# Substitutions in a minibinder against a GGDEF domain-containing protein

The target is a GGDEF domain-containing protein from Alteromonadaceae.

Target sequence: MREQGQLSLVLVHPSYPQRHHSQEKKVIASILEKSVYRATDLVSILNEDDFLLGLFNLNKSGTDVIVDRIIAQTNELKQQFGIEIWAGGFNLSPNKDIRLETVFDELQLFINSPDIHNEKHFSISEYQHH

Starting binder sequence: MSEEEMKKAVKEERERLREILKKRHPDLQDEEEYRKVEKEYMEPPEDLEDESDEELVKYFKKNPKYLIIFIGDVFFLEILQ

Computed backbone of the complex, before any changes:
Amino acid sequence: MREQGQLSLVLVHPSYPQRHHSQEKKVIASILEKSVYRATDLVSILNEDDFLLGLFNLNKSGTDVIVDRIIAQTNELKQQFGIEIWAGGFNLSPNKDIRLETVFDELQLFINSPDIHNEKHFSISEYQHH
Amino acid sequence: MSEEEMKKAVKEERERLREILKKRHPDLQDEEEYRKVEKEYMEPPEDLEDESDEELVKYFKKNPKYLIIFIGDVFFLEILQ
């Protein structure tokens, strides 16, 4: 299978020092929406703290570029509010046996792993079907 | 995403899925059989009693990850046909 038709699921995990952070969450959402402006890209709020990105027709290298840009654009939040932002994601090639709900469950485990806590603040891996 | 944008996205993805299913399963003529197969890709909870576009929009507004999952599953299904 050629790489055409890949997609990425990316989980963006902010760490808030303040218990009440609704204004900060809105700022992060705005940054994400501006950063993923292609007509096919989707931004979703998952819970009170996290965001899910759907990036379609994009390989791992292109996903790395977008996520790196997002992390760079949130740097002011660290300086102004002490918010650390981390991201973890999977790049997927088409496969008849993959269902994205399963990939999402694995992504939630991945975001809690030490692999995303690196100097770049993100890690995107190619998804290995189990 | 505004409510109008979500309504359009849900409607378009359901139409896309049904076109794919018609090509793969041309002998499916029963609307109930189409809805069963379609539901496997939308992954709504069992307590969703009405699968109209309006009810799906309400569901996806409360559970926005499932919209991404739905669109992503359809995306792969279309590529693999």
């Amino acid at each position: 299978m050629r790489e055409q038709g890949q997609l990425s699921l990316v989980l963006v995990h902010p760490s808030y020092p303040q218990r009440h952070h609704s204004q900060e969450k809105k700022v992060i959402a705005s940054i994400l929406e501006k950063s993923v402006y292609r007509a096919t890209d989707l931004v979703s709020i998952l819970n009170e703290d996290d965001f899910l990105l759907g990036l379609f027709n994009l390989n791992k290298s292109g996903t790395d570029v977008i996520v790196d840009r997002i992390i760079a654009q949130t740097n002011e939040l660290k300086q102004q509010f002490g918010i650390e932002i981390w991201a973890g994601g999977f790049n997927l090639s088409p496969n008849k046996d993959i269902r994205l709900e399963t990939v999402f469950d694995e992504l939630q485990l991945f975001i809690n792993s030490p692999d995303i806590h690196n100097e770049k603040h993100f890690s995107i891996s190619e998804y290995q079907h189990h | 995403m505004s409510e109008e944008e979500m309504k359009k996205a849900v409607k378009e993805e359901r139409e896309r899925l049904r076109e794919i299913l018609k090509k793969r399963h041309p002998d499916l003529q029963d609307e109930e059989e189409y809805r069963k197969v379609e539901k496997e890709y939308m992954e709504p909870p069992e307590d969703l009693e009405d699968e109209s576009d309006e009810e799906l929009v309400k569901y996806f507004k409360k559970n926005p990850k499932y919209l991404i999952i739905f669109i992503g599953d359809v995306f792969f299904l279309e590529i693999l046909q």

All structures and binding outcomes described here come from computation, not from experiment.

## The C-terminal part of helix 5

The first mutant introduces G72A into the starting design, which serves as the template until a mutant outranks it. G72, in binder helix 5, only grazes target L7, F56 and L100. This binder is predicted to bind about as strongly as the template, and the substitution is not retained. The added methyl group rests against target F56, but binder F76 loses its contact with target L100, among other shifts. Small gains and losses may cancel.

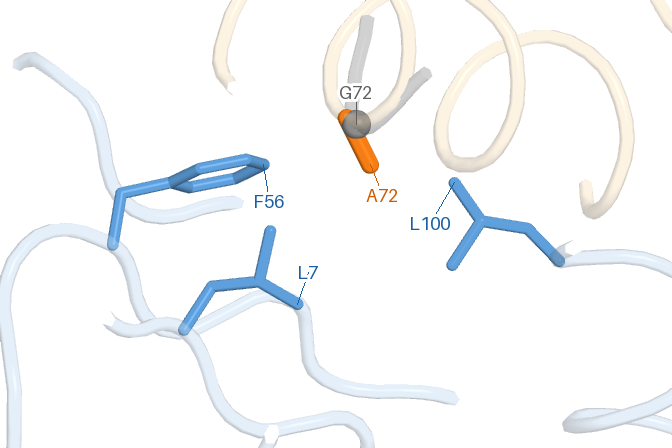
G72A beside target L7, F56 and L100, with the old side chain in gray, the new one in orange and target residues in blue. Throughout, dashed lines are the polar contacts of just the one model drawn; the description keeps to bonds found in a majority of the models.

F75M+F76H+L80K alters three hydrophobic residues further along the helix. F75 lies against target G5, L7, F56 and N57; F76 against L7, L92, S93, P94 and L100; and L80 against the loop from P94 to K96. Following these substitutions, the target is expected to be bound far worse than by the template. No reliable complex emerges. The polar histidine and charged lysine may suit this largely nonpolar surface poorly, although their effects cannot be separated from that of the methionine.

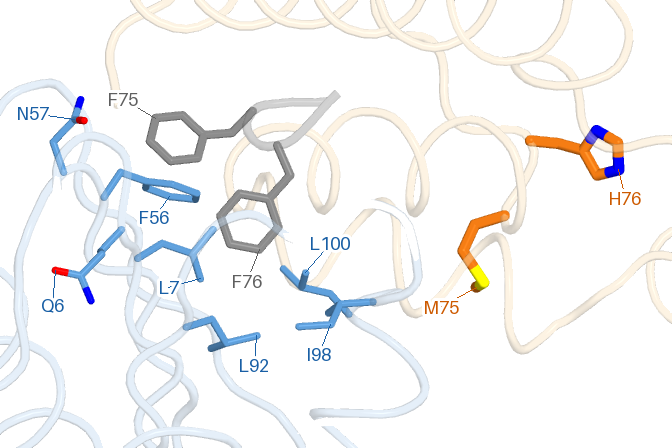
F76H and F75M, superimposed on the template's pose, near target L7, F56, L92 and L100.

I68V+I71V+F76P replaces the same F76 ring and shortens two isoleucines of helix 5. I68 contacts target L42, S44 and L52, while I71 contacts target L42 and F56. Compared with the template, the mutant's predicted binding is judged far worse, and its position on the target is uncertain. Proline removes the aromatic ring and cannot donate a helical hydrogen bond, so distortion of the helix may compound the loss of nonpolar surface.

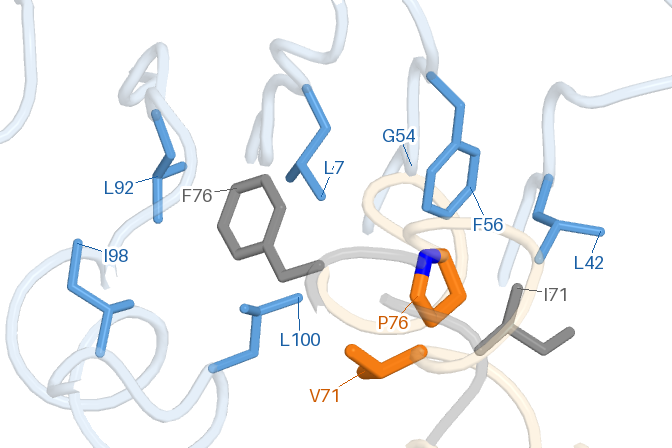
F76P and I71V, overlaid on the template's pose, with target L7, L42, F56 and L92.

F75N acts alone, putting a small amide in place of the ring that lies against target L7 and F56. The prediction flags it as probably far looser than the template. The model cannot place the binder with confidence, but the effect here belongs to one position. Asparagine is presumably too short and too polar to cover these hydrophobic strand residues.

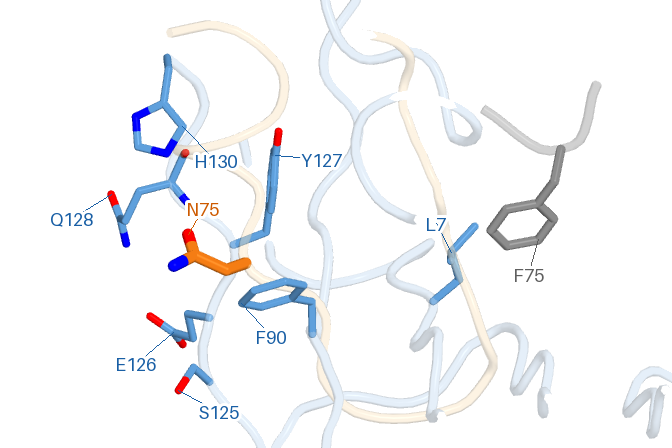
F75N, superimposed on the template's pose, with target residues including L7, F90 and Y127.

E46A+D73N+F75M tries methionine at that site and removes two negative charges. E46, in binder helix 3, has no persistent partner on the target, whereas D73 hydrogen-bonds to the backbone of target L100. The computed effect on binding is neutral, so the template stays as it is. M75 still covers target G5, L7 and F56, though not N57, and N73 only brushes target L100. A flexible hydrophobic chain can apparently stand in for the ring, and the D73 bond seems dispensable in this setting. The result also points toward F76H, L80K or both as the cause of the second mutant's decline.

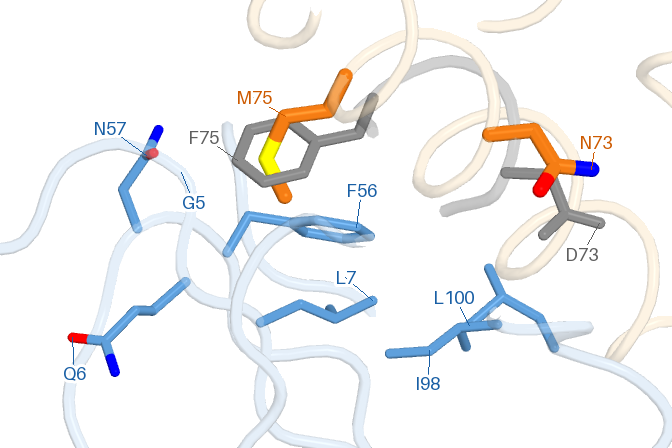
F75M and D73N beside target G5, L7, F56 and L100.

## Helix 5 and the contacts around target R99 and E101

E43S+I68N+F75M combines the same methionine with two small polar residues. E43, in a binder loop, sits against the like-charged target E101, and I68 lies on target L42, S44 and L52. The predicted consequence is greatly weakened binding, with no well-defined arrangement of the two chains. Since F75M is tolerated in the preceding mutant, a plausible cause is the asparagine placed between target leucines, though E43S may contribute.

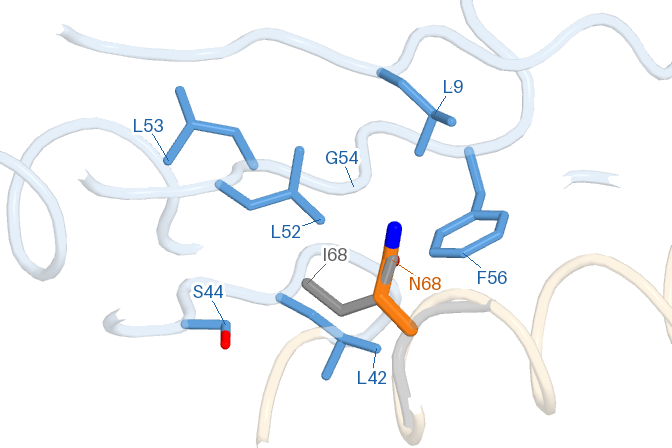
I68N, overlaid on the template's pose, among target L9, L42, S44 and L52.

Y41W enlarges an aromatic residue of binder helix 2 that leans on target R99. This binder is predicted to bind far more weakly than the template. Its contacts cannot be read with confidence, so the reason is unclear. The larger indole may not fit the space occupied by tyrosine, either against the arginine or within the binder itself.

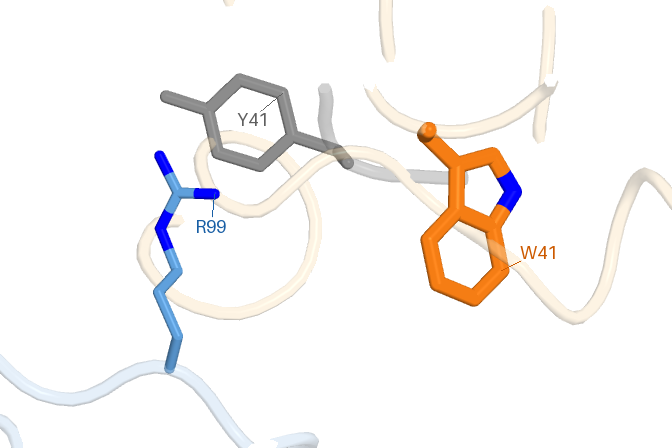
Y41W, superimposed on the template's pose, beside target R99.

K65R+I79N+L80I changes both ends of helix 5. K65 contacts target L46 and F104 and makes a backbone hydrogen bond to target S44. I79 touches target G5 and P94, and L80 touches P94, N95 and K96. Following these substitutions, the target is expected to be bound about as well as by the template, and none is carried forward. Each new residue keeps its predecessor's partners. Arginine shares lysine's long aliphatic stem and isoleucine resembles leucine, while the acceptance of asparagine suggests that position 79 is partly exposed.

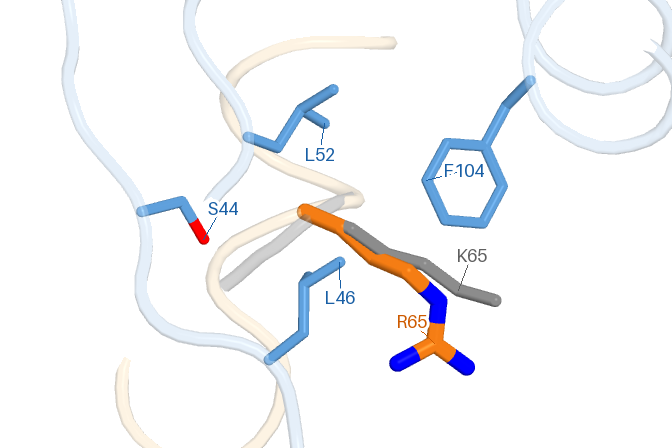
K65R beside target S44, L46, L52 and F104.

E40R+P64L+I71V affects two residues that make backbone hydrogen bonds, E40 in helix 2 with target R99 and P64 in helix 5 with target S44. It also trims I71, which contacts target L42 and F56. Set against the template, its modelled binding is judged far worse, and no dependable binding mode is found. Arginine could repel target R99, and losing proline could alter the beginning of helix 5. A cost from the shorter valine is also possible.

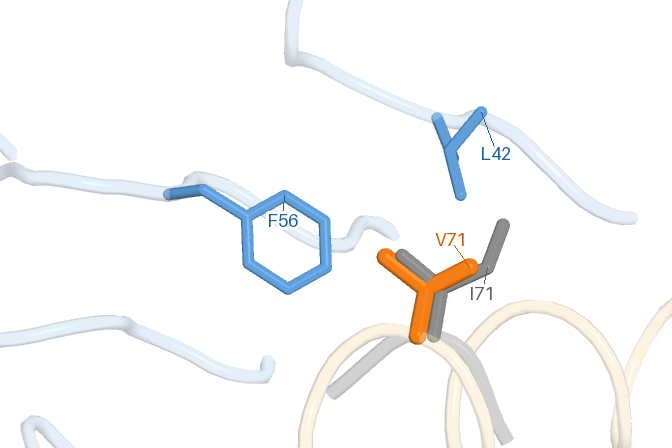
I71V beside target L42 and F56.

## Side chains facing the target's strands

I68R places a long, charged side chain where isoleucine meets target L42, S44 and L52. The calculation flags this mutant as probably much looser than the template, and gives it no settled position. Burying a guanidinium group among leucines would cost favorable interactions with water. Together with the mutant containing I68N, this suggests that position 68 needs a nonpolar residue.

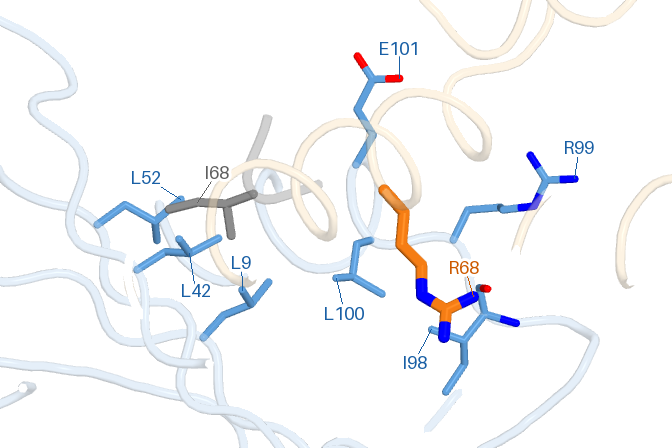
I68R, overlaid on the template's pose, with target L9, L42, L52 and L100.

F75Y adds a hydroxyl group to the ring that contacts target G5, L7, F56 and N57. Its predicted effect on binding is strongly unfavorable, and the complex is too uncertain for new contacts to be assigned. The hydroxyl may lack either room or a hydrogen-bonding partner. With methionine accepted but asparagine and tyrosine disfavored, position 75 appears to depend more on nonpolar character than on aromaticity.

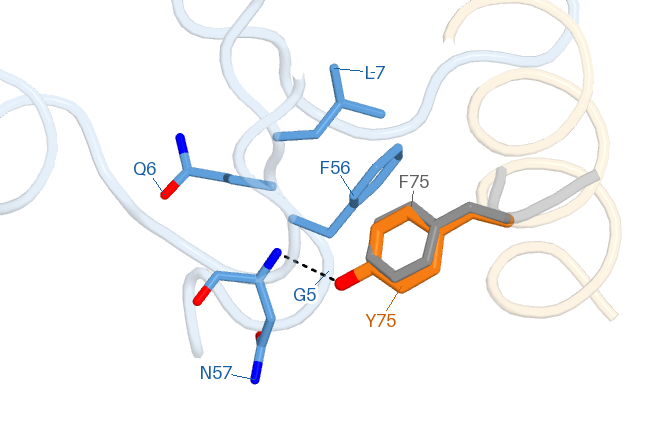
F75Y among target G5, Q6, L7, F56 and N57.

Y41M+I69E+I71Y replaces the tyrosine against target R99, the isoleucine against target L100 and E101, and the isoleucine against target L42 and F56. The computed consequence is severely weakened binding, without a trustworthy model of the complex. E69 would bring a negative charge close to target E101, and Y71 might crowd target F56. Loss of the ring at position 41 could also matter, and these explanations cannot be distinguished.

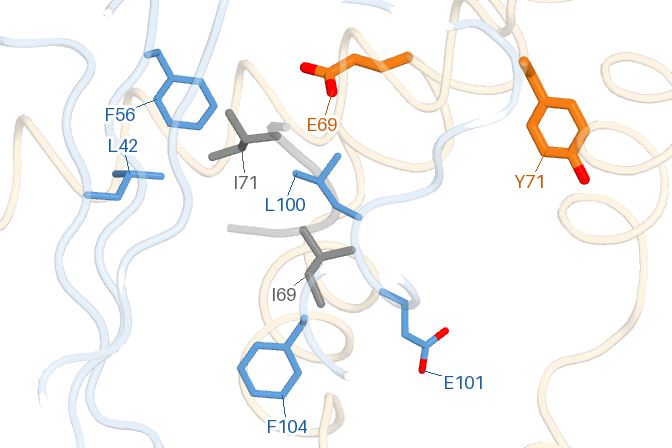
I71Y and I69E, superimposed on the template's pose, near target L42, F56, L100 and E101.

I71G+D73E+F76Y removes the side chain facing target L42 and F56, lengthens the acid bonded to target L100, and adds a hydroxyl to the ring beside target L7 and L92. This binder is expected to bind far more weakly than the template, and its placement is unresolved. Glycine may both leave a gap and destabilize the helix. Tyrosine may be as awkward at position 76 as at 75, although it is not tested alone.

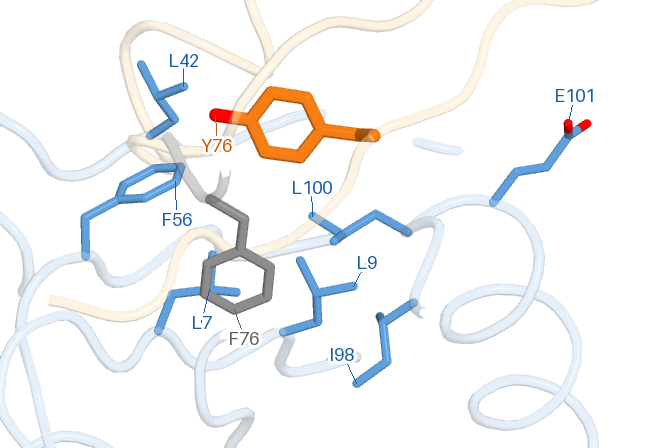
F76Y, overlaid on the template's pose, with target L7, L9, F56 and L100.

## Helix 2, the adjoining loop and the start of helix 5

E38A removes a charge from helix 2, at a position with no lasting contact with the target. Following this substitution, the target is predicted to be bound better than by the template, and the mutant becomes the new template. A38 makes no steady contact either. Nearby, binder E43 now lies against target R99 and L100 and hydrogen-bonds to the L100 backbone, while binder K65, I68 and F76 lose contact with target L46, S44 and L100, respectively. The benefit seems indirect. Alanine favors helices and may help position the loop that follows, but the contacts do not establish this.

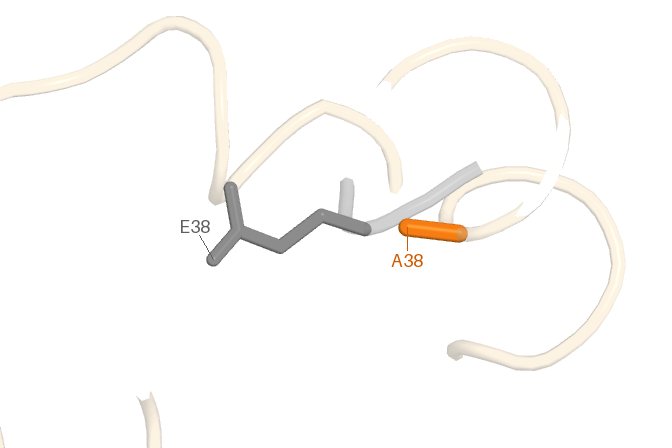
E38A, with no target residue near enough to be drawn.

P44G+K65I+I68L is made on this E38A template. Here the binder's loop residue P44 touches target E101, K65 touches target F104, and I68 touches target L42 and L52. Compared with the template, the mutant's predicted binding is judged better, and all three substitutions are carried forward.

G44 scarcely reaches target E101, but I65 now meets target I45 and L52 as well as F104. L68 contacts target L9, D41, L52, G54 and F56, and neither it nor binder I71 retains target L42. Elsewhere, binder M1 settles against target A39 and T40, and binder E13 forms a salt bridge with target R38. Broader hydrophobic coverage of the target's strands is a likely explanation, although no single substitution can be credited.

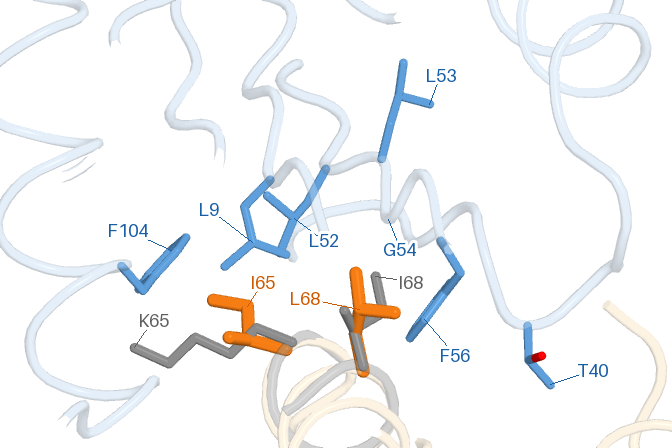
I68L and K65I among target L9, L52, G54, F56 and F104.

P64G+L68I+D73R alters three positions in helix 5 of the updated template. P64 now rests on target V43 and L46, L68 occupies the site around target L9, L52 and F56, and D73 only skims target L100. The prediction flags this mutant as probably far looser than the template, with no reliable orientation on the target. Isoleucine at position 68 supports a complex in the earlier templates, so its return may not explain the whole loss. Glycine may loosen the start of the helix, and arginine reverses a charge close to the target segment bearing R99.

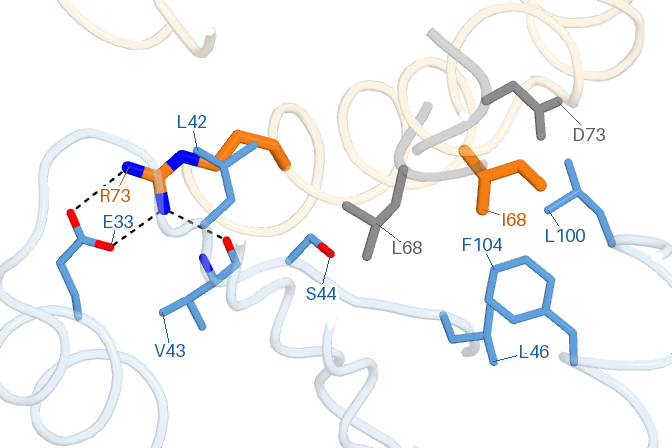
L68I and D73R with target L42, V43, S44, L46 and L100.

E43Q+Y66H+I71M changes two binder residues that meet target E101, along with I71, which now contacts target T40 and F56. E43 lies along target R99 to E101 and hydrogen-bonds to the backbone of L100 and E101, while Y66 both touches and hydrogen-bonds to E101. The computed effect on binding is unfavorable, and the template is kept.

Q43 still touches target R99 but bonds to the backbone of target I98 instead. H66 touches target E101 without the hydrogen bond, and M71 keeps target T40 but loses F56. The contacts of binder M1 and E13 also disappear, although I65 gains target L46 and L68 gains target L42. These losses appear to outweigh any relief of repulsion between the two glutamates, perhaps partly because a carboxylate suits the free backbone amides at the start of a target helix.

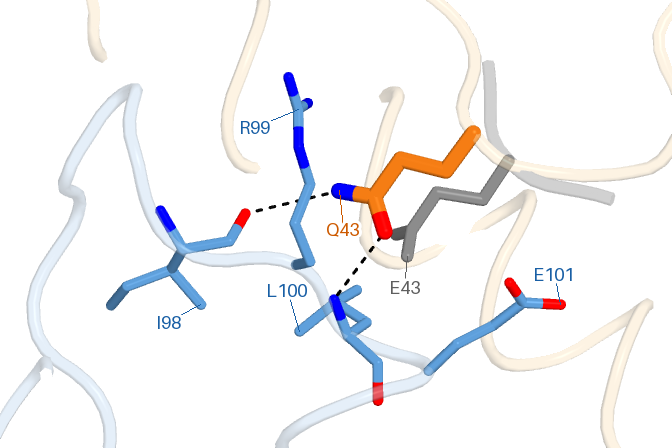
E43Q beside target I98, R99, L100 and E101.

## The interface as a whole

The best design carries E38A+P44G+K65I+I68L. It is predicted to bind far better than the starting design, and its interface is modelled with confidence.

Final binder sequence: MSEEEMKKAVKEERERLREILKKRHPDLQDEEEYRKVAKEYMEGPEDLEDESDEELVKYFKKNPIYLLIFIGDVFFLEILQ

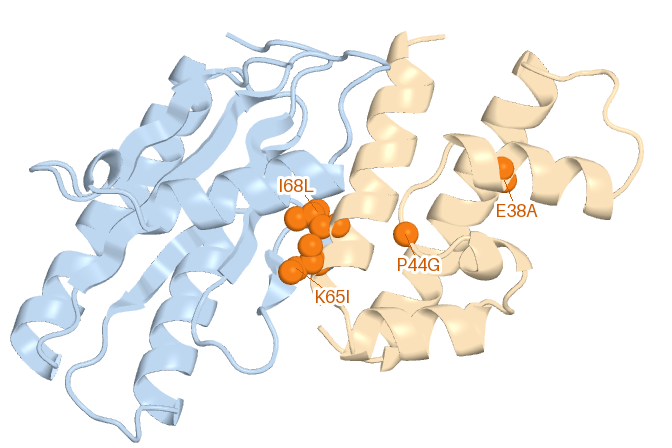
The final complex, with the target in pale blue, the binder in pale orange and the side chains that differ from the start as orange spheres.

The predictions favor a binder that lays the hydrophobic face of helix 5 across the target's strands. The preferred combination has isoleucine at position 65, against target I45, L52 and F104, and leucine at 68, against target L9, L52 and F56, supported by isoleucines at 69 and 71. Position 75 needs a sizeable nonpolar side chain, with phenylalanine or methionine accepted. Binder F76 and P64 are best retained, although their replacements are tested only in combination. Positions 79 and 80 accept asparagine and isoleucine, respectively.

Around this core, the models favor glutamate at binder position 43, bonded to the backbone of target L100 and E101, and tyrosine at 66, bonded to target E101. The best design also pairs binder E13 with target R38 and has alanine at 38 and glycine at 44 of its own chain. The predictions argue most directly against arginine at 68, asparagine or tyrosine at 75, and tryptophan at 41. Less directly, they discourage asparagine at 68, an acid at 69, polar rings at 76, and any new glycine or proline in helix 5.